The target is signal peptidase I from Cellvibrio, or possibly one domain of it. Enzymes of this family cut signal peptides from exported proteins.

Target sequence: MAPTINVGDTVIVNKHIYRDTIKGKPDSNQPRRGDIIAFNPPHQPNTVYLKRVIGIPGDVIHFTDKQLTINNKPVETKKLNDALFSETLNDTTYQVQYLNEENLYRDIKVTTPVDHYFVMGDNRDNSLDSREWGFVPKEKLIGKTTIVF

Its site is a largely nonpolar patch of beta strands and adjoining loops, addressed here by a 65-residue minibinder.

Starting binder: SLERRRRALRRRLRRYFGDPNPDSADRLMIRILPDGSVEAQDFDIDDLSARQIDLMDRAIDRAEQ

Predicted starting complex, target first:
Amino acid sequence: MAPTINVGDTVIVNKHIYRDTIKGKPDSNQPRRGDIIAFNPPHQPNTVYLKRVIGIPGDVIHFTDKQLTINNKPVETKKLNDALFSETLNDTTYQVQYLNEENLYRDIKVTTPVDHYFVMGDNRDNSLDSREWGFVPKEKLIGKTTIVF
Amino acid sequence: SLERRRRALRRRLRRYFGDPNPDSADRLMIRILPDGSVEAQDFDIDDLSARQIDLMDRAIDRAEQ
Repeated sequence: MAPTINVGDTVIVNKHIYRDTIKGKPDSNQPRRGDIIAFNPPHQPNTVYLKRVIGIPGDVIHFTDKQLTINNKPVETKKLNDALFSETLNDTTYQVQYLNEENLYRDIKVTTPVDHYFVMGDNRDNSLDSREWGFVPKEKLIGKTTIVF
Repeated sequence: SLERRRRALRRRLRRYFGDPNPDSADRLMIRILPDGSVEAQDFDIDDLSARQIDLMDRAIDRAEQ
């Protein structure tokens, strides 16, 4: 999650905020695009990952050439310098890092299943996320990141 | 005094989170390790060092600007 969350940082995760969503209750507080979530990934269930929610259930995600598109709407992206871009998602503005100009993921075009989430690290070319291992089921959610210090 | 600083932080976190119990079992503290892995434990203000309290205070200050 660099540069948003770096090695040596500590984060506080609120487990309560998504509890009703995990139980499948209607009108529950669900992860929103732009939230940073903690979860148990499907391929390493005893490990905790921190990633940013890019797709919520039903979202069509397209990612190519450092450009993210959700439901045919490009995510506002600005180049800050050689390695950093800003993205604005659901009124949240954050920085993303591309350290490797030749590190191109394949074209991604996927639809996020019901009760699943598509997540990406802010350290885009050094992140093992939904581009590699797929979607986060709601049952694997732990909570929402609130404070980074 | 460390206890006074913890009490002040607890009051500040109640306002910031909008939650009367900021250090319950409903919150985790997660540390990012050099190898990219994480250490997770229940968040407990009484386990924080003076340095960690200062870091949290500064992080909240930045978020409230």

The binder's first strand pairs with the target strand running from Gly8 to Asn14, while its two helices cover target Thr146, Ile147 and Phe149. Mutations are always in the binder, and target residues are labelled as such. All structures and binding effects come from computation, not measurement.

## Mutant 1

What happens to binding with p.Ala25Met, p.Leu28Phe, p.Pro34Leu and p.Leu55Tyr?

Result: It likely drops sharply, and no reliable complex emerges. Originally, loop residues Ala25 and Pro34 meet target Lys15 and Val7, strand residue Leu28 pairs with target Val13, and helical Leu55 touches target Phe149. Larger side chains may crowd the interface, but no single mutation can be blamed.

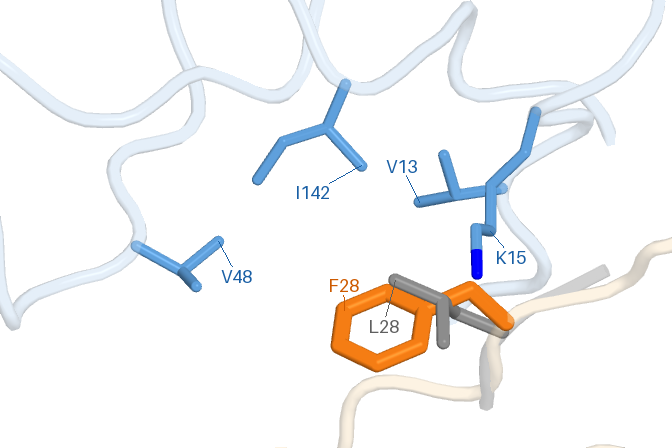
The p.Leu28Phe site, with the old side chain gray, the new one orange, and target Val13, Lys15, Val48 and Ile142 blue. Here and below, any dashes link polar atoms that lie close in one sampled model; the text goes by what most predictions agree on, which may be fewer bonds.

## Mutant 2

In which direction, if any, do p.Ala25Trp, p.Leu28Gln, p.Arg31Leu and p.Val38Leu move binding?

Result: Steeply downward, by prediction, with no dependable pose. Before mutation, Leu28 lies against target Lys15, Arg31 grazes target Asp9 and Thr10, and Val38 in strand 2 meets target Val48. A polar glutamine at 28 or a bulky tryptophan at 25 could be the trouble.

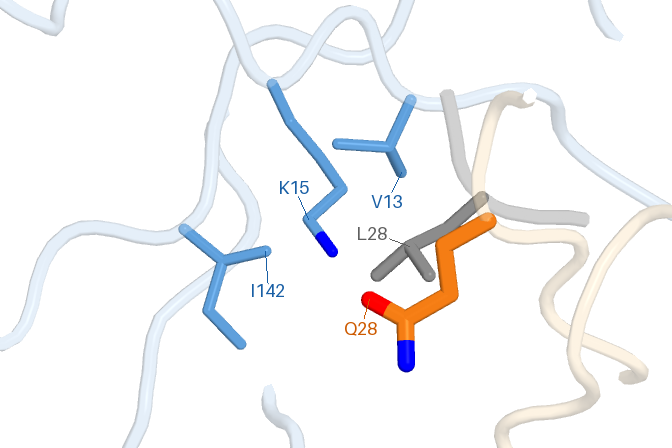
The p.Leu28Gln site with target Val13, Lys15 and Ile142.

## Mutant 3

If p.Ala25Tyr, p.Met29Gln, p.Pro34Asn and p.Ala59Met were the only differences from the running best, would binding remain the same?

Result: No, it would be expected to fall greatly, and the binder's placement becomes uncertain. Met29 in strand 1 had covered target Thr10 and Ile12, and Ala59 in helix 2 had faced target Phe149. Polarity at 29 or bulk at 59 may fit poorly, though the loop mutations could also matter.

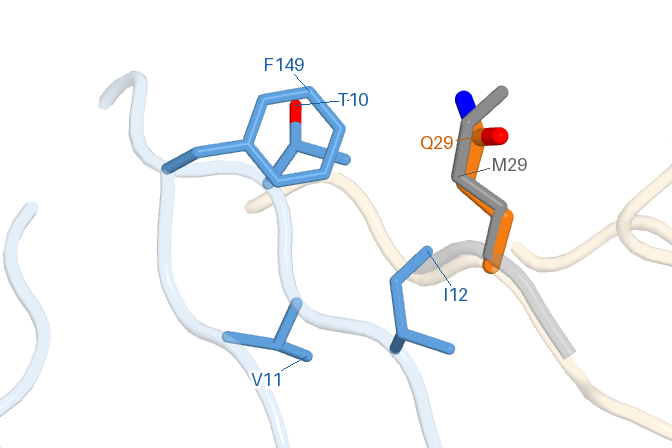
The p.Met29Gln site with target Thr10, Val11, Ile12 and Phe149.

## Mutant 4

What happens to binding with p.Met29Leu alone?

Result: It likely goes far down, leaving no trustworthy pose. Leucine is nonpolar too, but branched and shorter than methionine. In these surroundings, it may fail to fill the space over target Thr10 and Ile12.

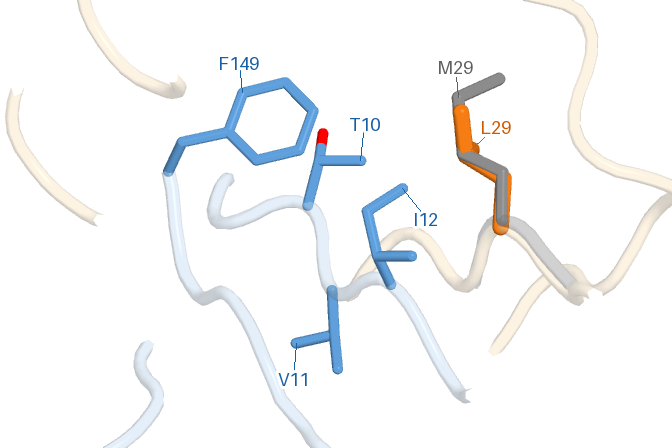
The p.Met29Leu site with target Thr10, Val11, Ile12 and Phe149.

## Mutant 5

Which way does binding shift with p.Asp26Gly, p.Met29Leu, p.Gln52Glu and p.Met56Leu?

Result: Upward: predicted binding improves, and all four mutations enter the running best. Loop residue Gly26 keeps the backbone hydrogen bond to target Lys15 but gives up aspartate's contact with target His16 and salt bridge to target Arg19. In helix 2, Glu52 only brushes the target.

Leu29 keeps target Thr10 but loses Ile12, while Leu56 extends its contacts from target Phe149 to Ile12 and Ile147. Leu56 may thus cover what Leu29 vacates, which would explain why a mutation unfavorable alone is tolerated here. Its contribution is not isolated, however.

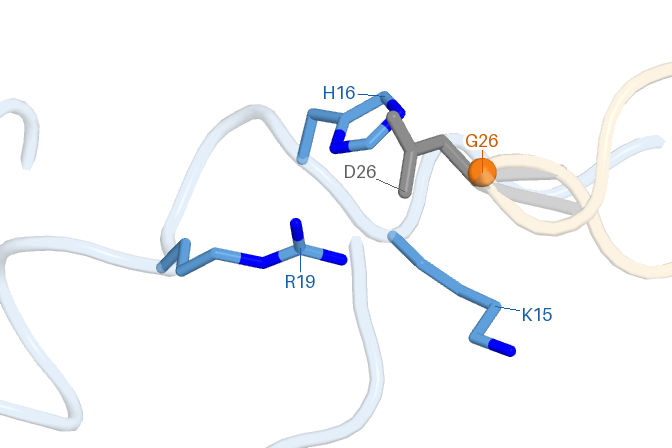
The p.Asp26Gly site with target Lys15, His16 and Arg19.

## Mutant 6

Would binding stay the same with p.Leu13Ala, p.Tyr16Met, p.Phe17Met and p.Arg62Phe?

Result: No, a large decrease is predicted, without a reliable pose. In the running best, helix 1 sets Tyr16 and Phe17 against target Ile147, with Leu13 at the fringe, while Arg62 in helix 2 grazes target Val148. Removing both aromatic rings and shortening residue 13 plausibly weakens that nonpolar cluster.

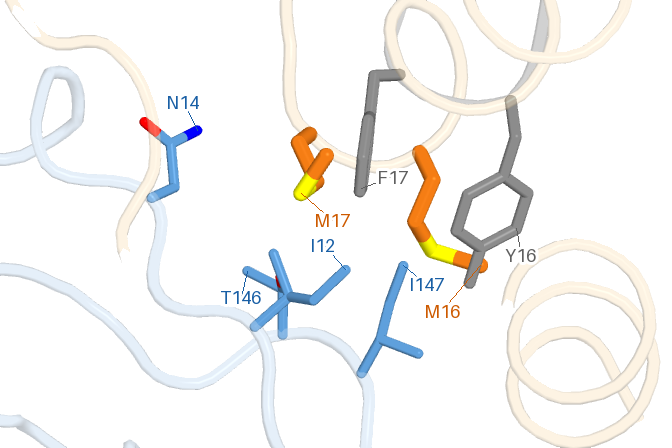
The p.Phe17Met and p.Tyr16Met sites with target Ile12, Asn14, Thr146 and Ile147.

## Mutant 7

What does p.Val38Lys do to binding?

Result: It likely raises it, and Lys38 is carried forward. This strand 2 position switches from target Val48 to target Leu50, which binder Ile30 stops touching. No salt bridge appears, so the benefit may come from lysine's long hydrocarbon stem.

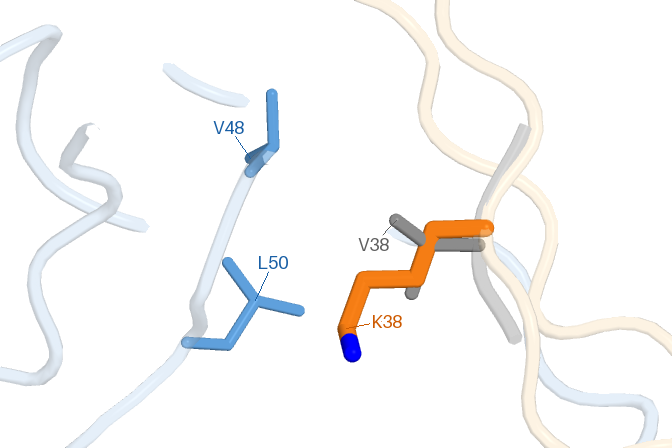
The p.Val38Lys site with target Val48 and Leu50.

## Mutant 8

In which direction, if any, does p.Ile30Val move binding?

Result: There is no clear predicted change, and the running best keeps Ile30. Valine preserves both the backbone hydrogen bond and the side-chain contact with target Val11. Both residues are beta-branched and nonpolar, which suits the middle of a strand.

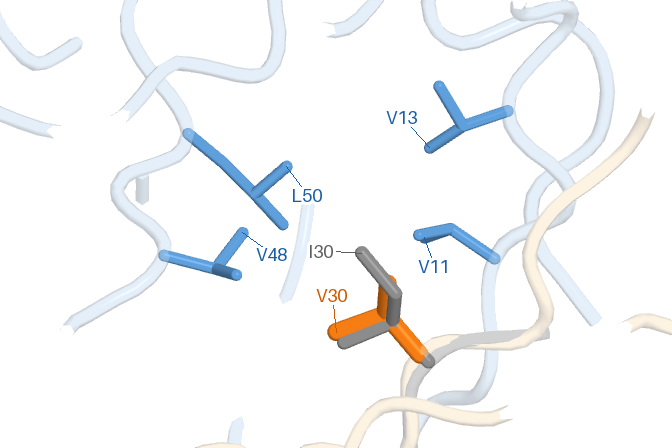
The p.Ile30Val site with target Val11, Val13, Val48 and Leu50.

## Mutant 9

If p.Gly26Trp, p.Ile30Asp, p.Ile32Tyr and p.Phe43Glu were introduced together, would binding hold steady?

Result: No, it would likely fall greatly, and no convincing complex forms in the model. Ile30 and loop residue Phe43 had covered target Val11 and Ile12, where acidic groups would be costly to bury. Tyrosine may also overfill the place of Ile32 beside target Ile5 to Val7.

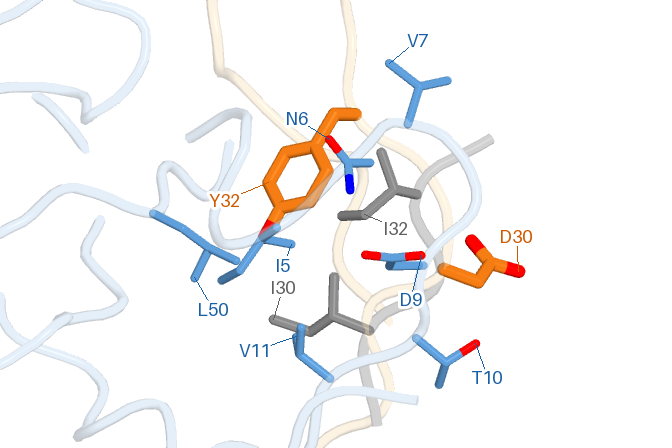
The p.Ile32Tyr and p.Ile30Asp sites with target Ile5, Asn6, Val7, Asp9, Thr10, Val11 and Leu50.

## Mutant 10

What happens to binding with p.Leu55Arg?

Result: It likely stays put, so Leu55 remains. From helix 2, arginine still touches target Phe149, and it adds a hydrogen bond to that residue's backbone and a salt bridge to target Asp9. The cost of shedding water from these polar groups may cancel the gain.

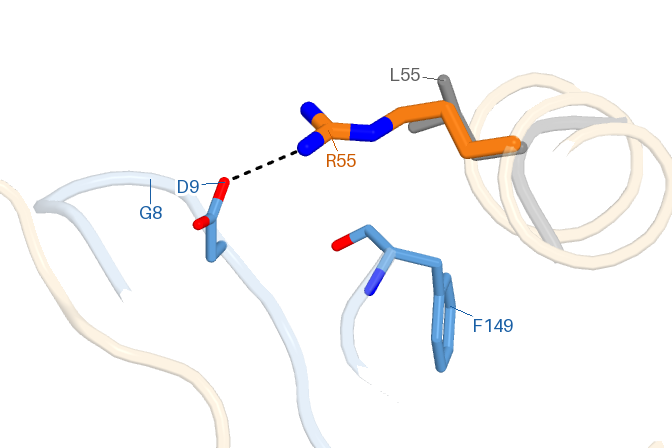
The p.Leu55Arg site with target Gly8, Asp9 and Phe149.

## Mutant 11

Which way do p.Ile32Gln and p.Leu56Met take binding?

Result: Downward: computed binding deteriorates greatly. Gln32 keeps the strand pairing with target Gly8 and Asp9 and hydrogen-bonds to the backbone of target Asn6, but loses isoleucine's snug fit against target Ile5, Asn6, Val7 and Asp9. Met56 loses target Ile147. The new bond apparently cannot repay the lost packing, though either mutation could dominate.

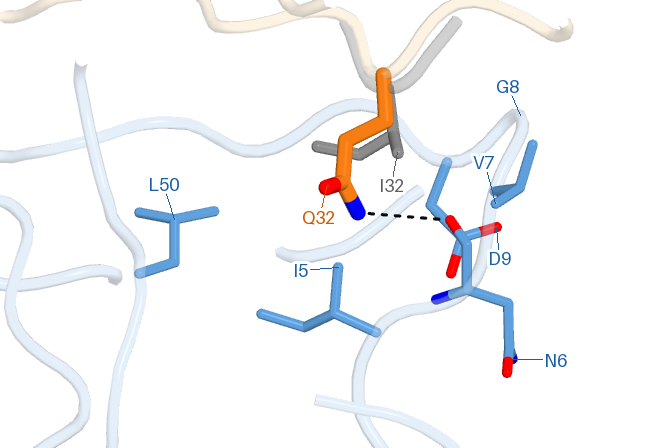
The p.Ile32Gln site with target Ile5, Asn6, Val7, Gly8, Asp9 and Leu50.

## Mutant 12

If p.Arg6Ile were the only difference, would binding remain the same?

Result: No, it would be expected to decrease. Neither side chain at this helix 1 position makes lasting contact with the target, so contacts do not explain the loss. Isoleucine may simply suit the helix less well.

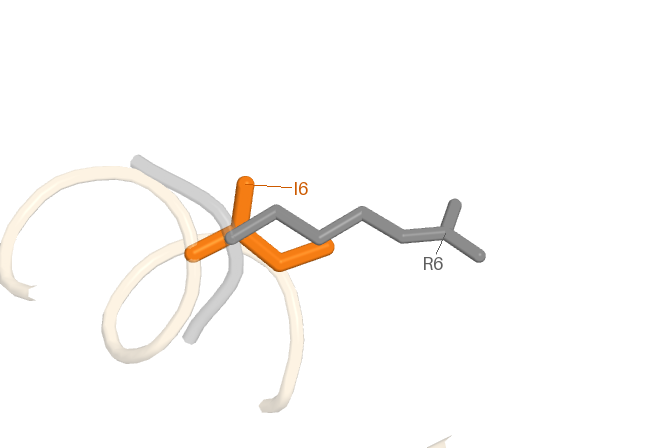
The p.Arg6Ile site, with no target residue near enough to draw.

## Mutant 13

What happens to binding with p.Gly26Val, p.Leu28Asp, p.Arg31Tyr and p.Leu56Trp?

Result: It likely plunges, and the pose is unreliable. Gly26 and Leu28 had bonded to the backbone of target Lys15 and Val13, and Arg31 had rested on target Thr10. Valine restricts the loop, aspartate is a poor strand former, and tryptophan may be too large for the niche Leu56 fills. Any of these could contribute.

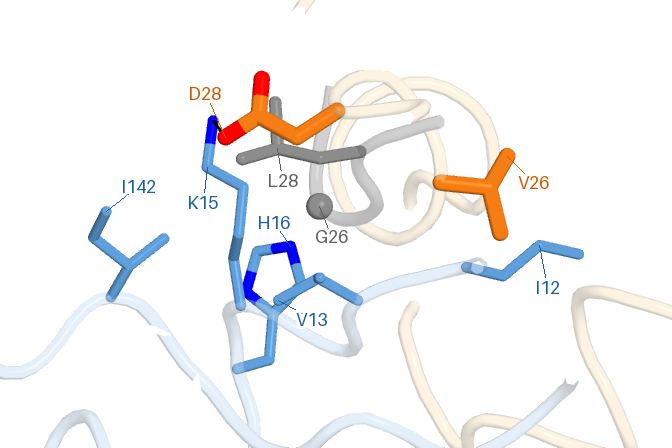
The p.Leu28Asp and p.Gly26Val sites with target Ile12, Val13, Lys15, His16 and Ile142.

## Mutant 14

In which direction, if any, do p.Phe17Tyr and p.Ala63Leu move binding?

Result: Upward, by prediction, and both join the running best. Tyr17 in helix 1 stays against target Ile147 and now also touches and hydrogen-bonds to target Thr146. Leu63 in helix 2 reaches target Ile147, where alanine had no lasting contact, and binder Arg27 gains contact with target Asn14. Both mutations seem to extend the cover over this patch, but their shares are unknown.

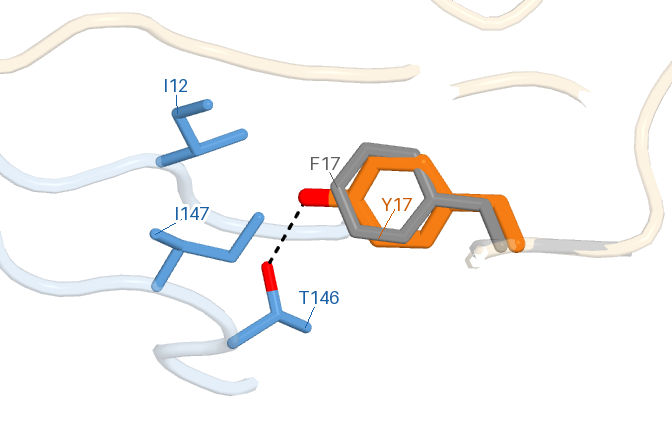
The p.Phe17Tyr site with target Ile12, Thr146 and Ile147.

## Mutant 15

Would binding be unchanged by p.Arg27Tyr and p.Ala59Arg?

Result: No, it would likely be much weaker, with no settled pose. Arg27 in strand 1 had lain along target Ile12 and Asn14, and Ala59 against target Phe149. A rigid ring replaces a flexible chain, and a long charged residue replaces a tiny one, so either might disturb the fit.

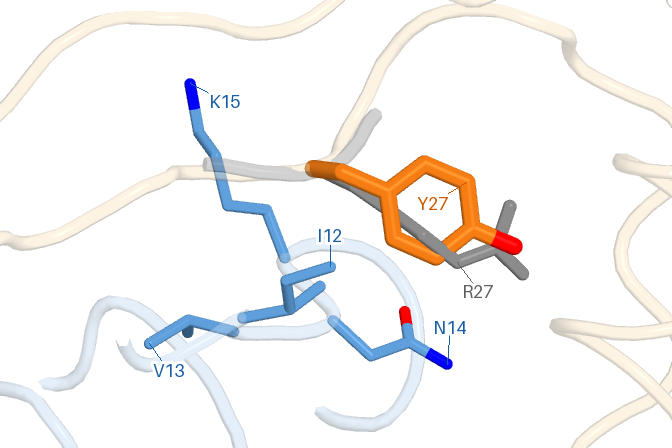
The p.Arg27Tyr site with target Ile12, Val13, Asn14 and Lys15.

## Mutant 16

What do p.Leu56Val and p.Leu63Phe do to binding?

Result: They likely lower it greatly, and the complex cannot be modelled with confidence. Both helix 2 leucines had met target Ile147, with Leu56 also spanning target Ile12 and Phe149. Valine may fall short and phenylalanine may crowd, although both are nonpolar.

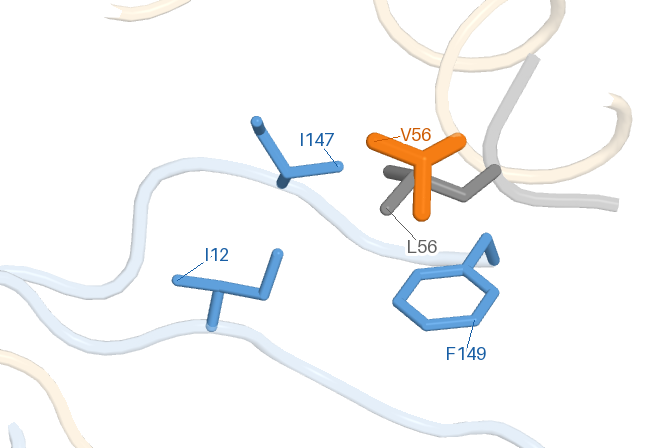
The p.Leu56Val site with target Ile12, Ile147 and Phe149.

## Mutant 17

Which way does binding shift with p.Arg27Tyr alone?

Result: Downward: predicted binding deteriorates greatly. Tyrosine still touches target Ile12 and Asn14. Elsewhere, binder Ile30 gains target Val13 and binder Asp42 forms a salt bridge with target Lys15, while binder Leu29 loses target Phe149. This hints at a shifted interface, but the contacts do not account for so large a loss.

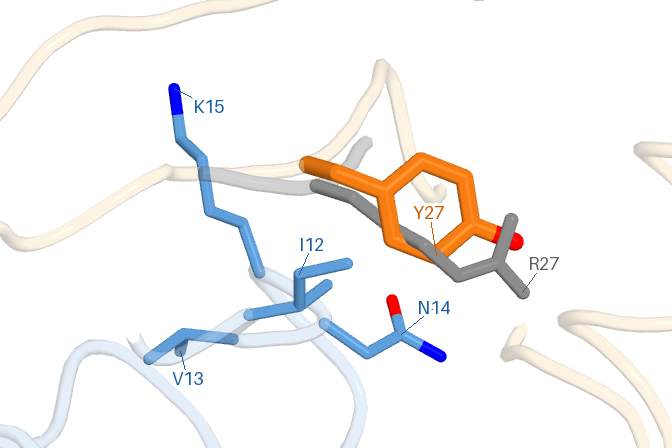
The p.Arg27Tyr site with target Ile12, Val13, Asn14 and Lys15.

## Mutant 18

If p.Ile30Val were the only difference from the current running best, would binding remain the same?

Result: No, it would be expected to decrease. Valine again keeps the backbone bond and side-chain contact with target Val11, so contacts do not explain why a previously neutral mutation now costs something. The missing carbon may matter more once Tyr17 and Leu63 are present.

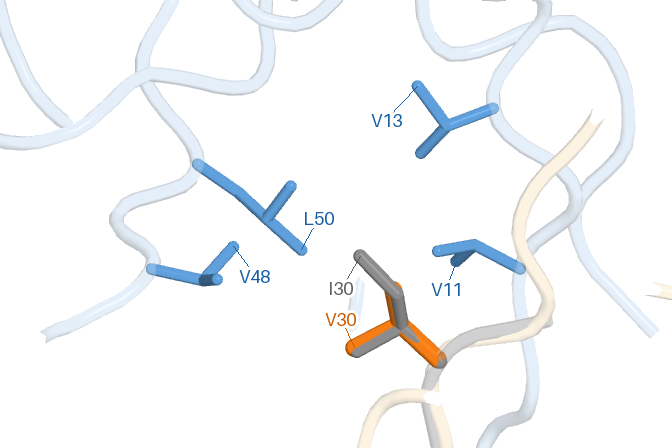
The p.Ile30Val site with target Val11, Val13, Val48 and Leu50.

## What this target wants

The best design overall is mutant 14, carrying p.Phe17Tyr, p.Asp26Gly, p.Met29Leu, p.Val38Lys, p.Gln52Glu, p.Met56Leu and p.Ala63Leu. It is predicted to bind far better than the start, through a confidently modelled interface.

Final binder: SLERRRRALRRRLRRYYGDPNPDSAGRLLIRILPDGSKEAQDFDIDDLSAREIDLLDRAIDRLEQ

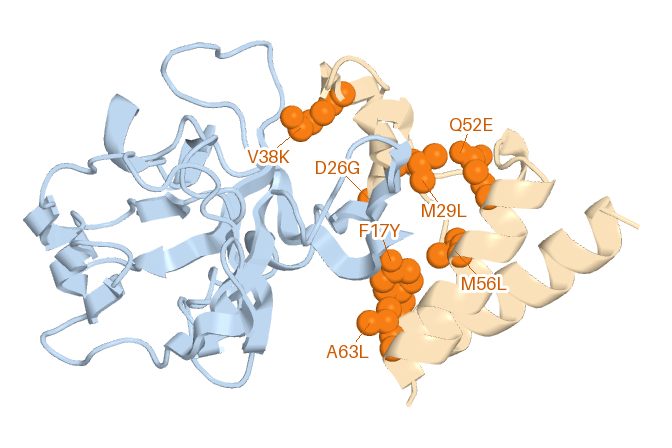
The whole final complex, with the target pale blue, the binder pale orange, and side chains that differ from the start as orange spheres.

The predictions favor a binder that extends the target's sheet, with Gly26, Leu28, Ile30 and Ile32 bonding to the backbone of target Lys15, Val13, Val11, Asp9 and Gly8. They favor aliphatic side chains at binder positions 28, 30 and 32, arginine over tyrosine at 27, and lysine at 38 reaching target Leu50.

Around target Ile12, Ile147 and Phe149, they favor closely fitted nonpolar cover from binder Phe43, Leu56, Leu63 and a small Ala59, with aromatic rings at 16 and 17 and a hydroxyl for target Thr146. Several of these preferences rest on grouped mutations, and Leu29 is supported only alongside the mutations it arrived with.

The predictions argue against putting polar or acidic groups on the nonpolar patch, adding bulk where the fit is already close, and trading packing for a hydrogen bond. Even a conservative substitution needs judging among its current neighbors.